The starting design was an antibody Fv directed at translation initiation factor 2 subunit beta. Every structure and binding outcome described here was computed, not measured.

Target sequence: MSEDYEKLLDRALEQVPKAVLESSRFQIPEAEVAIVGNRTILRNFRSIASALNREPEHLIKYLLRELGVAGNIEGTQAVFQGKFLNTAVDERIRRYVEEFVLCRECGKPDTRLERRERFYILRCEACGARASMRSV

Starting design: VH: QVQLRESGPGLVKPSQTLSLTCTVSGDSVSEGKRTWNWIRQRPGRGLEWIGYILSSGITKYNPSLRSRIAISLETAKNQLSLRLSSVSAADTAIYYCARQRSEFVGLIRVSFFDFWGQGTLVTVSS VL: DIQMTQSPSSLSASVGDRVTITCRASHNIDIFLNWYQQKPGKAPKLLIYAASTLQSGVPSRFSGSGSRTDFTLTISSLQPEDFAAYYCQQSDGLPYTFGQGTRLEIK

A model of the two together, with the target as the first chain:
Amino acid sequence: MSEDYEKLLDRALEQVPKAVLESSRFQIPEAEVAIVGNRTILRNFRSIASALNREPEHLIKYLLRELGVAGNIEGTQAVFQGKFLNTAVDERIRRYVEEFVLCRECGKPDTRLERRERFYILRCEACGARASMRSV
Amino acid sequence: QVQLRESGPGLVKPSQTLSLTCTVSGDSVSEGKRTWNWIRQRPGRGLEWIGYILSSGITKYNPSLRSRIAISLETAKNQLSLRLSSVSAADTAIYYCARQRSEFVGLIRVSFFDFWGQGTLVTVSS
Amino acid sequence: DIQMTQSPSSLSASVGDRVTITCRASHNIDIFLNWYQQKPGKAPKLLIYAASTLQSGVPSRFSGSGSRTDFTLTISSLQPEDFAAYYCQQSDGLPYTFGQGTRLEIK
Repeated sequence: MSEDYEKLLDRALEQVPKAVLESSRFQIPEAEVAIVGNRTILRNFRSIASALNREPEHLIKYLLRELGVAGNIEGTQAVFQGKFLNTAVDERIRRYVEEFVLCRECGKPDTRLERRERFYILRCEACGARASMRSV
Repeated sequence: QVQLRESGPGLVKPSQTLSLTCTVSGDSVSEGKRTWNWIRQRPGRGLEWIGYILSSGITKYNPSLRSRIAISLETAKNQLSLRLSSVSAADTAIYYCARQRSEFVGLIRVSFFDFWGQGTLVTVSS
Repeated sequence: DIQMTQSPSSLSASVGDRVTITCRASHNIDIFLNWYQQKPGKAPKLLIYAASTLQSGVPSRFSGSGSRTDFTLTISSLQPEDFAAYYCQQSDGLPYTFGQGTRLEIK
């Protein structure tokens, strides 16, 4: 009886394709900036946050700290009180990804940041790893 | 200087389990920014990826071999191991271990095998 | 699985020649392609990653180009130590897959 069940299960599993392609592709969206007076507008800010699966509030806090300026989110954009080229913003976003997005175990970006009272938990959806992280 | 060295029996009988060890020096198998791989080279078939293991013990295997593979870490000895069950002549190959790293090229995250062991020949014969 | 096809499968060339080896992927793999050199009895050695980025310590006569499905490894002026087998490898998806290899022989 259990042997017949196992044989039936084996046949059902044989109907599943044996090779499933797992993508390892990852690219950070390029920053789209406009300089208006003494301010920098990051036009695709929310799109970047969404592509990284991160809360806009967490990402902007990091960028303001790393750029050393004040600023805020306005709609889909981020506004920085200072003049920054897209390459300077790209570099800070890359640093953010290395610190807060990439899994420490498998290096994949498929991660979530779960807030706790005084720290965050980085949870990898690709390999299941978890790590505690400092706040920004 | 990073070095990897495979070891194990050179001859295995059909239907038995092939068991290999890779010893790592100059790096740590418990370091989270590396991935440790097994790759084999069969006569006339070129290179074939077998699978990898993370420092956490999480594994990914080539679907063509998945039912017969077990990869594990022995962190105290700074080693990884490969077990391949139910071998046949088709499993005769040179077996390599390799370190995988990732880095950014611009905004794109890429991976590659930057250090390989010398390889060990395993022959499956009665 | 992503199939990787190299051309030619073997090639004879003289020292000083310019050599070109091609690699074609069955799927768009963007720039997720690596090149390895393997001398007889030795392990593969990484030459190029991300289609065109030269690994540290690799001579500048080696270069890579291409994206999506068509990739090229070029040796601008062949040296005696370059006679080896060459393999492309995609890192876009699992399982990782290799080309069947190109054997570069002296002649």

Residues are numbered sequentially along each chain, not by an antibody scheme. CDR-H3 lay along a target loop, where heavy-chain Arg109 and Leu107 made backbone hydrogen bonds with target Phe26 and Ile28. Heavy-chain Phe104 packed between those target residues and a helix bearing Arg94, Val97 and Glu98. The light chain held the target's Leu21 to Arg25 stretch, while CDR-H2 rested on target Cys106 and Cys127.

## Step 1: heavy-chain 60 and 107

The first swaps were heavy-chain lysine 60 to arginine and leucine 107 to asparagine. Lys60 had formed a salt bridge with target Glu22, and Leu107 had packed against target Ile28, Glu30 and Asp90. The variant ranked far worse, with no reliable pose. Arginine keeps the charge, so lost hydrophobic packing at 107 was a plausible cause.

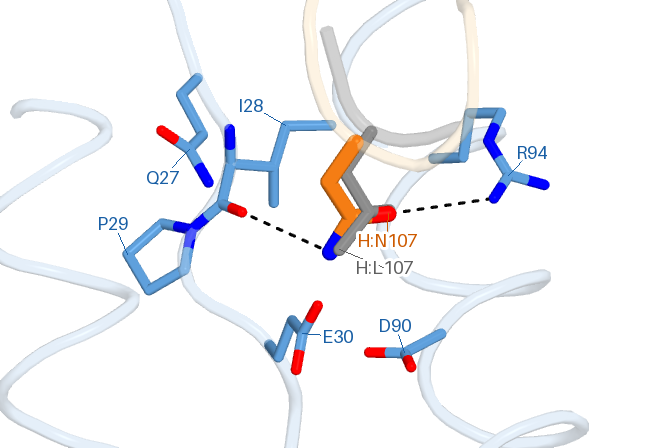
Heavy-chain leucine 107 to asparagine near target Ile28, Glu30 and Asp90, with the old side chain gray, the new one orange and the target blue. Dashes in these pictures mark polar contacts in a single prediction; the description keeps to bonds found in a majority of the models.

## Step 2: heavy-chain 52 and 107

Heavy-chain tyrosine 52 to arginine, at a position grazing target Lys108, accompanied leucine 107 to asparagine. Predicted affinity decreased sharply, and the binding mode was uncertain. Arginine beside a lysine may have added charge repulsion.

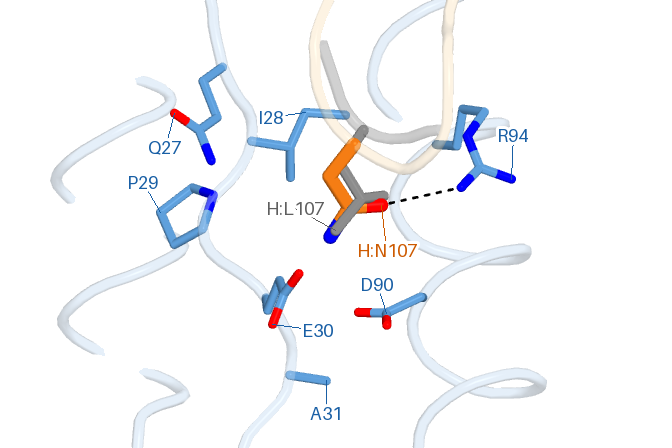
Heavy-chain leucine 107 to asparagine, with target Ile28, Pro29 and Glu30.

## Step 3: heavy-chain 55 and 107

Heavy-chain serine 55 to glutamine was paired with leucine 107 to phenylalanine. Ser55 had only brushed target Glu105. The pair came out far behind in the prediction and could not be placed with confidence. Phenylalanine is hydrophobic too, but its rigid ring may have fitted poorly against target Ile28.

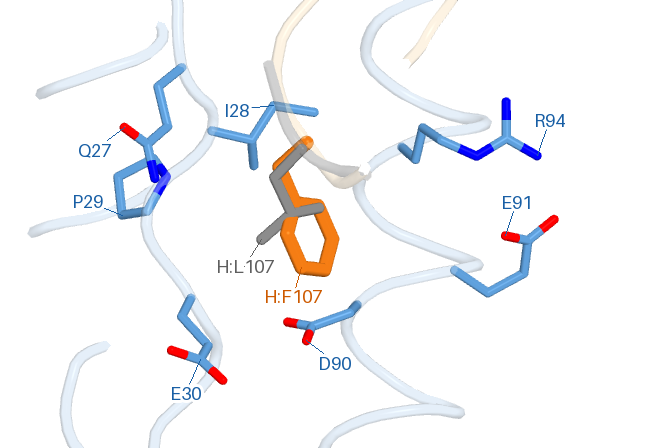
Heavy-chain leucine 107 to phenylalanine, overlaid on the parent pose near target Ile28 and Asp90.

## Step 4: light-chain 92 and 93

CDR-L3 received light-chain aspartate 92 to proline and glycine 93 to serine. Asp92 had hydrogen-bonded to target Ser24 and formed a salt bridge with Arg25, while Gly93 skimmed target Glu22 to Ser24. The design was predicted to bind much more weakly. It moved to a different pose, with Pro92 against target Phe119 and Ser93 just reaching Arg118. Proline has neither a charge nor a backbone NH, which probably undid the original anchor.

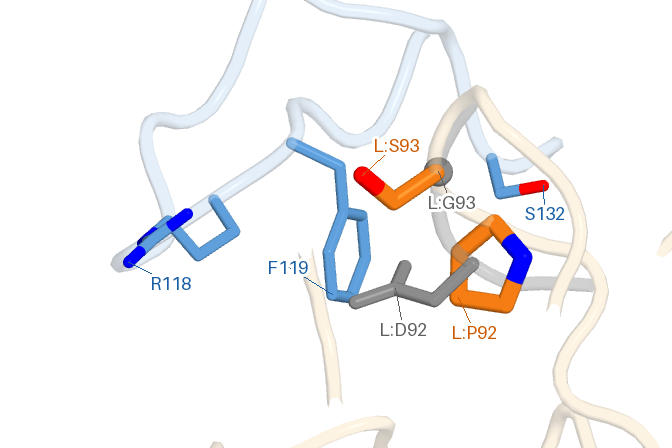
Light-chain aspartate 92 to proline and glycine 93 to serine, with target Arg118 and Phe119.

## Step 5: heavy-chain 54 and 60

Heavy-chain leucine 54 to isoleucine altered a residue packed on target Cys106, and lysine 60 to methionine removed the charge facing target Glu22. This variant ranked far worse. No dependable pose emerged to show which swap was responsible.

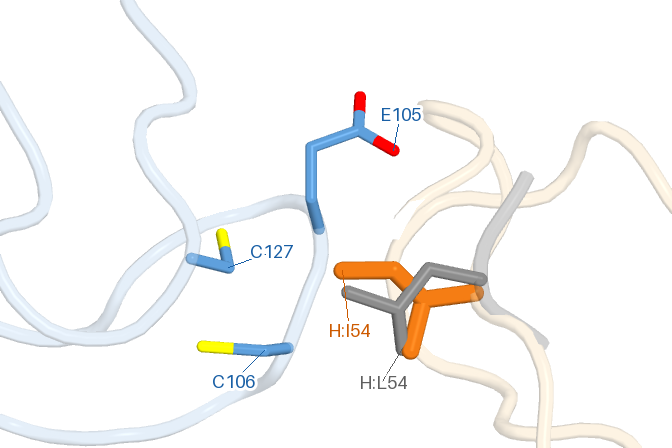
Heavy-chain leucine 54 to isoleucine, overlaid on the parent pose near target Cys106 and Cys127.

## Step 6: heavy-chain 107 and light-chain 92

Heavy-chain leucine 107 to tryptophan and light-chain aspartate 92 to glutamate enlarged the residues at target Ile28 and Arg25, respectively. Predicted affinity fell steeply, and the pose was unresolved. Tryptophan may have been too bulky, or the longer acid may have misplaced its charge.

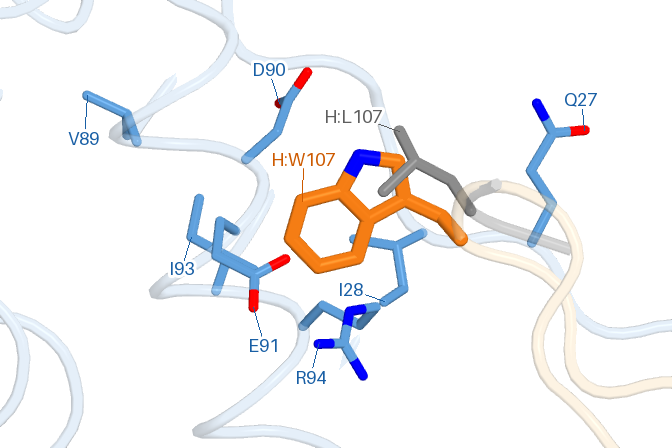
Heavy-chain leucine 107 to tryptophan, overlaid on the parent pose near target Ile28, Asp90 and Arg94.

## Step 7: heavy-chain 58 and 107

Heavy-chain isoleucine 58 to arginine joined leucine 107 to asparagine. Ile58 had packed on target Cys127. The prediction put the variant far behind, without a trustworthy pose. Both swaps replaced hydrophobic contacts with polar groups, which are costly to bury.

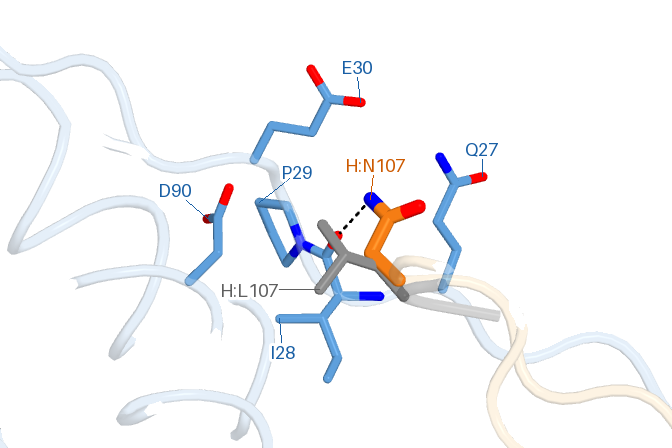
Heavy-chain leucine 107 to asparagine, with target Gln27, Ile28 and Glu30.

## Step 8: heavy-chain 54 and 60

Heavy-chain leucine 54 to isoleucine, beside target Cys106, was combined with lysine 60 to glutamine, opposite target Glu22. Binding was predicted to be much weaker, and placement was again uncertain. Glutamine can hydrogen-bond but cannot form a salt bridge, though neither swap was tested alone.

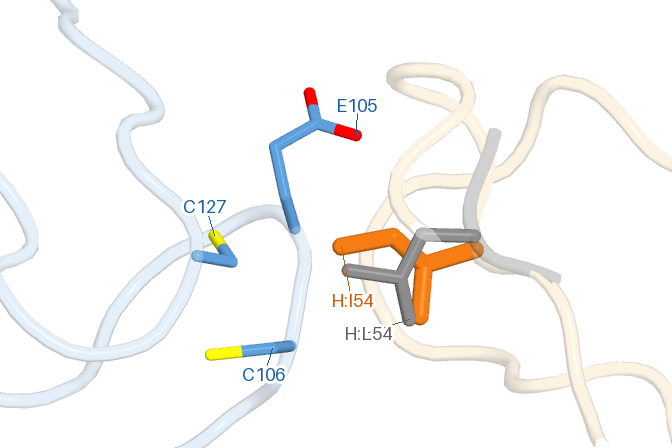
Heavy-chain leucine 54 to isoleucine, overlaid on the parent pose near target Glu105 and Cys106.

## Step 9: heavy-chain 58 and light-chain 30

Heavy-chain isoleucine 58 to arginine, at the contact with target Cys127, came with light-chain aspartate 30 to asparagine. Asp30 had lightly touched target Arg25 and Gln27. The design ranked far worse and lacked a credible pose. Poorer packing or weaker attraction to Arg25 could have contributed.

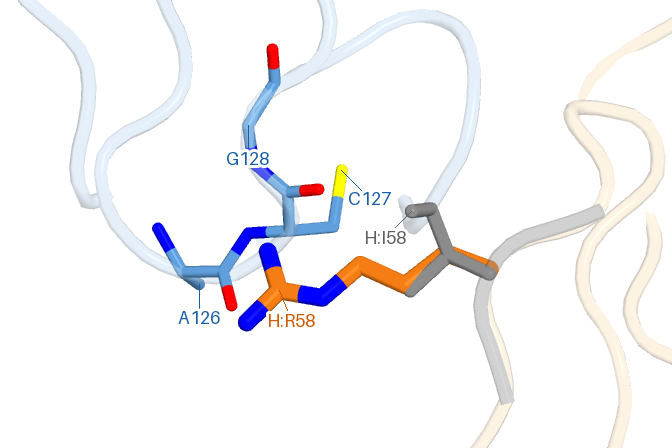
Heavy-chain isoleucine 58 to arginine, overlaid on the parent pose near target Ala126 and Cys127.

## Step 10: heavy-chain 33 and 109

The swaps were heavy-chain lysine 33 to alanine and arginine 109 to tyrosine. Lys33 had grazed target Arg104, while Arg109 had packed on target Phe26 and Leu102. The variant was predicted to bind more tightly and became the parent sequence.

Tyr109 kept that packing and the backbone bond to Phe26, adding a hydrogen bond to the backbone of target Gly107. Ala33 lay lightly against target Glu105 to Gly107. An aromatic ring probably suited the hydrophobic patch, and removing a lysine near Arg104 may have eased repulsion.

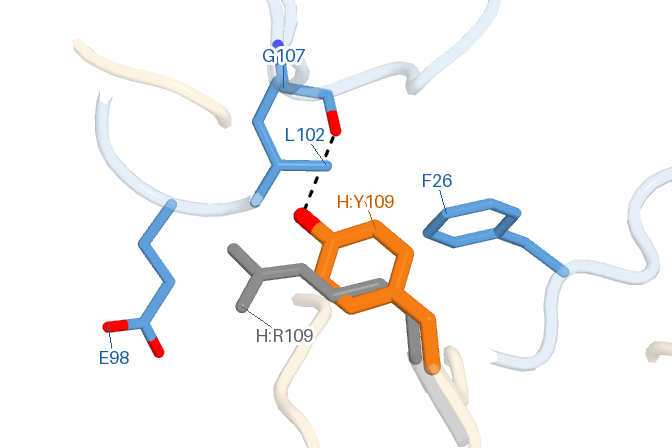
Heavy-chain arginine 109 to tyrosine, with target Phe26, Leu102 and Gly107.

## Step 11: heavy-chain 54 and 55

Heavy-chain leucine 54 to phenylalanine and serine 55 to histidine put rings where the parent sequence packed on target Cys106 and brushed Glu105. Predicted affinity decreased greatly. Yet Phe54 packed on target Cys106 and Lys108, and His55 hydrogen-bonded to both the side chain and backbone of Glu105. These contacts did not explain the loss.

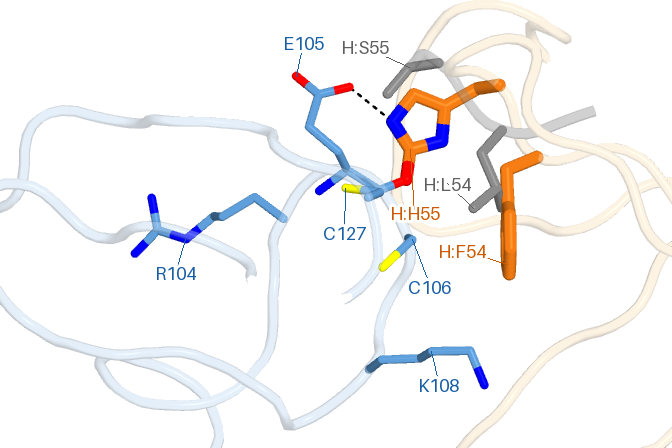
Heavy-chain leucine 54 to phenylalanine and serine 55 to histidine, with target Glu105, Cys106 and Lys108.

## Step 12: heavy-chain 102 and light-chain 93

Heavy-chain serine 102 to arginine was paired with light-chain glycine 93 to valine. Ser102 had no lasting target contact, and Gly93 only skimmed target Glu22 to Ser24. The pair came out ahead in the prediction, and both swaps were carried forward.

Arg102 hydrogen-bonded to the backbone of target Cys106 and packed on Lys108, despite their like charges. Val93 packed on target Ser23, and heavy-chain Tyr52 gained a hydrogen bond to Lys108. Both new side chains seemed to fill unused space.

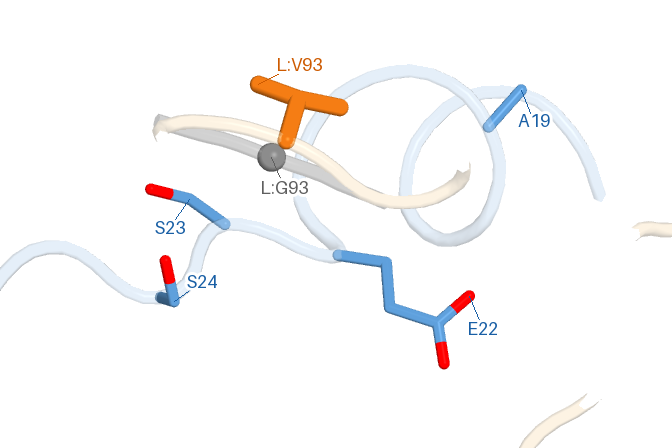
Light-chain glycine 93 to valine, with target Glu22, Ser23 and Ser24.

## Step 13: heavy-chain 35 and 54

Heavy-chain threonine 35 to aspartate accompanied leucine 54 to isoleucine. Thr35 had just reached target Cys106, while Leu54 now packed on Cys106 and Cys127. This design ranked better and became the parent sequence.

Asp35 still only grazed Cys106, Ile54 packed on Cys106 alone, and heavy-chain Ala33 gained a backbone hydrogen bond with target Glu105. Heavy-chain Ser55 lost its bond to the Glu105 backbone, and target Glu22 lost both its salt bridge with heavy-chain Lys60 and its packing with light-chain Leu94. The contacts gave no clear explanation, though an acid near target Lys108 may have helped. Evidently Ile54 was tolerated here and the Lys60 salt bridge was dispensable.

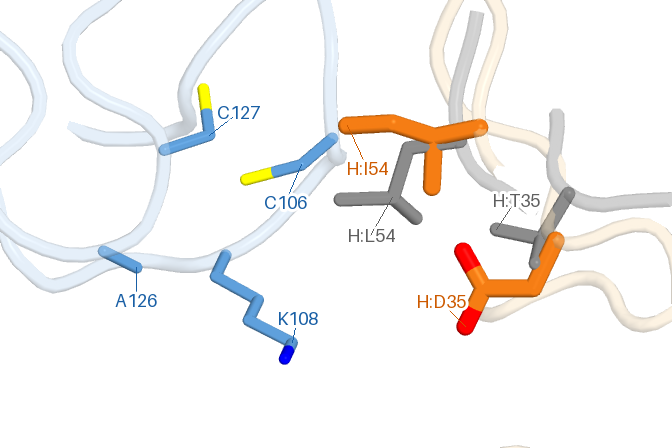
Heavy-chain threonine 35 to aspartate and leucine 54 to isoleucine, with target Cys106, Lys108 and Cys127.

## Step 14: heavy-chain 30 and 107

Heavy-chain serine 30 to threonine, at a position without steady target contact, came with leucine 107 to asparagine, facing target Ile28, Glu30 and Asp90. The variant was predicted to bind more weakly, and the parent sequence stayed.

Thr30 made no steady contact either. Asn107 kept the contacts with Ile28 and added a hydrogen bond to its backbone, but no longer packed on Glu30 or Asp90. That bond apparently did not repay the lost packing, consistent with the earlier asparagine variants.

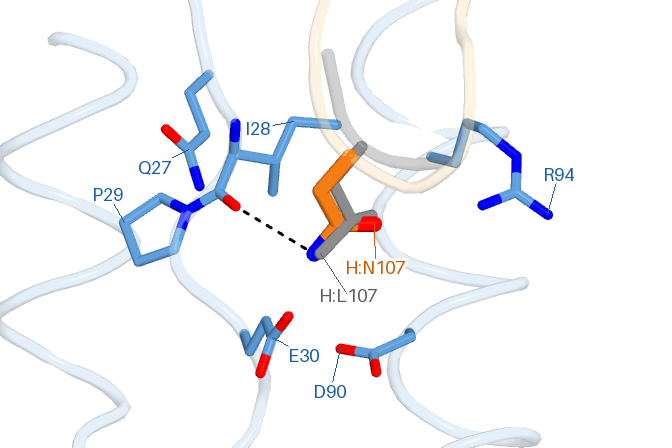
Heavy-chain leucine 107 to asparagine, with target Ile28, Glu30 and Asp90.

## Step 15: heavy-chain 54 and light-chain 93

Heavy-chain isoleucine 54 to tyrosine was combined with light-chain valine 93 to serine. Ile54 had packed on target Cys106, and Val93 on target Lys18, Glu22 and Ser23. Predicted affinity decreased.

Tyr54 spread across target Cys106, Ala126 and Cys127, and heavy-chain Asp35 gained a salt bridge with target Lys108. However, Ser93 made only glancing contacts, heavy-chain Arg102 lost its bond to Cys106, and light-chain Asp92 stopped packing on target Arg25. Lost valine packing or a ring displacing nearby contacts could have been responsible.

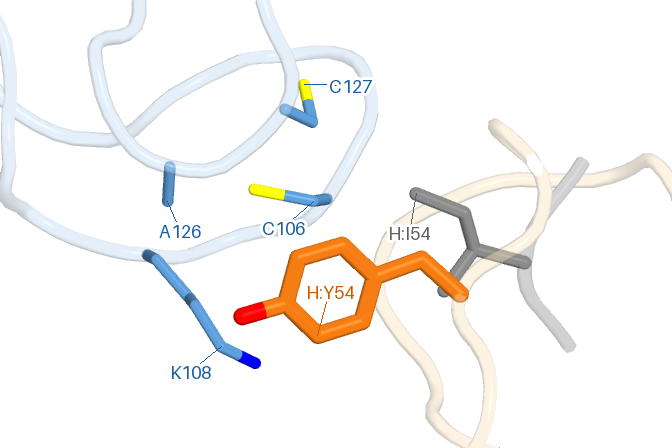
Heavy-chain isoleucine 54 to tyrosine, with target Cys106, Ala126 and Cys127.

## The resulting design

The best design came from step 13. It carried heavy-chain Ala33, Asp35, Ile54, Arg102 and Tyr109 with light-chain Val93, ranked far better than the start, and had a confidently predicted interface.

Final design: VH: QVQLRESGPGLVKPSQTLSLTCTVSGDSVSEGARDWNWIRQRPGRGLEWIGYIISSGITKYNPSLRSRIAISLETAKNQLSLRLSSVSAADTAIYYCARQRREFVGLIYVSFFDFWGQGTLVTVSS VL: DIQMTQSPSSLSASVGDRVTITCRASHNIDIFLNWYQQKPGKAPKLLIYAASTLQSGVPSRFSGSGSRTDFTLTISSLQPEDFAAYYCQQSDVLPYTFGQGTRLEIK

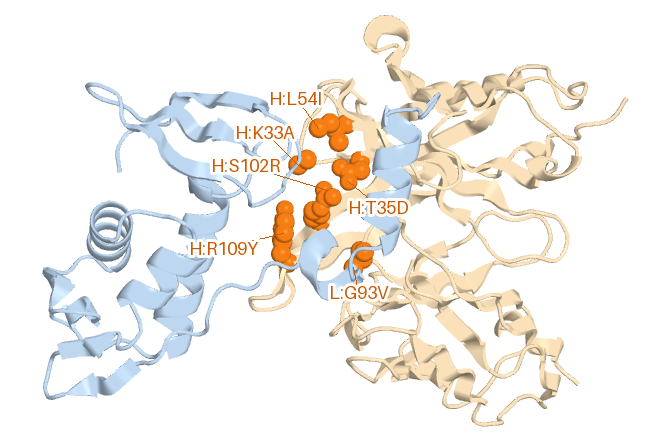
The final complex, with the target pale blue, the binder pale orange and changed side chains as orange spheres.

## What this target wants

The predictions favored a hydrophobic CDR-H3 bonded backbone to backbone with target Phe26 and Ile28. Heavy-chain Phe104 packed against that loop and the adjacent helix, leucine fared best at 107, and Tyr109 linked target Phe26 and Leu102 to Gly107. Around the target's Glu105 to Lys108 loop and Cys127, they favored small heavy-chain Ala33, acidic Asp35, aliphatic residues at 54 and 58, and the hydrogen bonds of Tyr52 and Arg102. On the light chain, they favored Asp92 against target Ser24 and Arg25, followed by valine at 93.

They disfavored variants with asparagine or rings at heavy-chain 107, rings at 54, arginine at 52 or 58, or proline at light-chain 92. Added hydrogen bonds did not guarantee better predicted binding. Because swaps always came in pairs, each single-position preference remained an inference.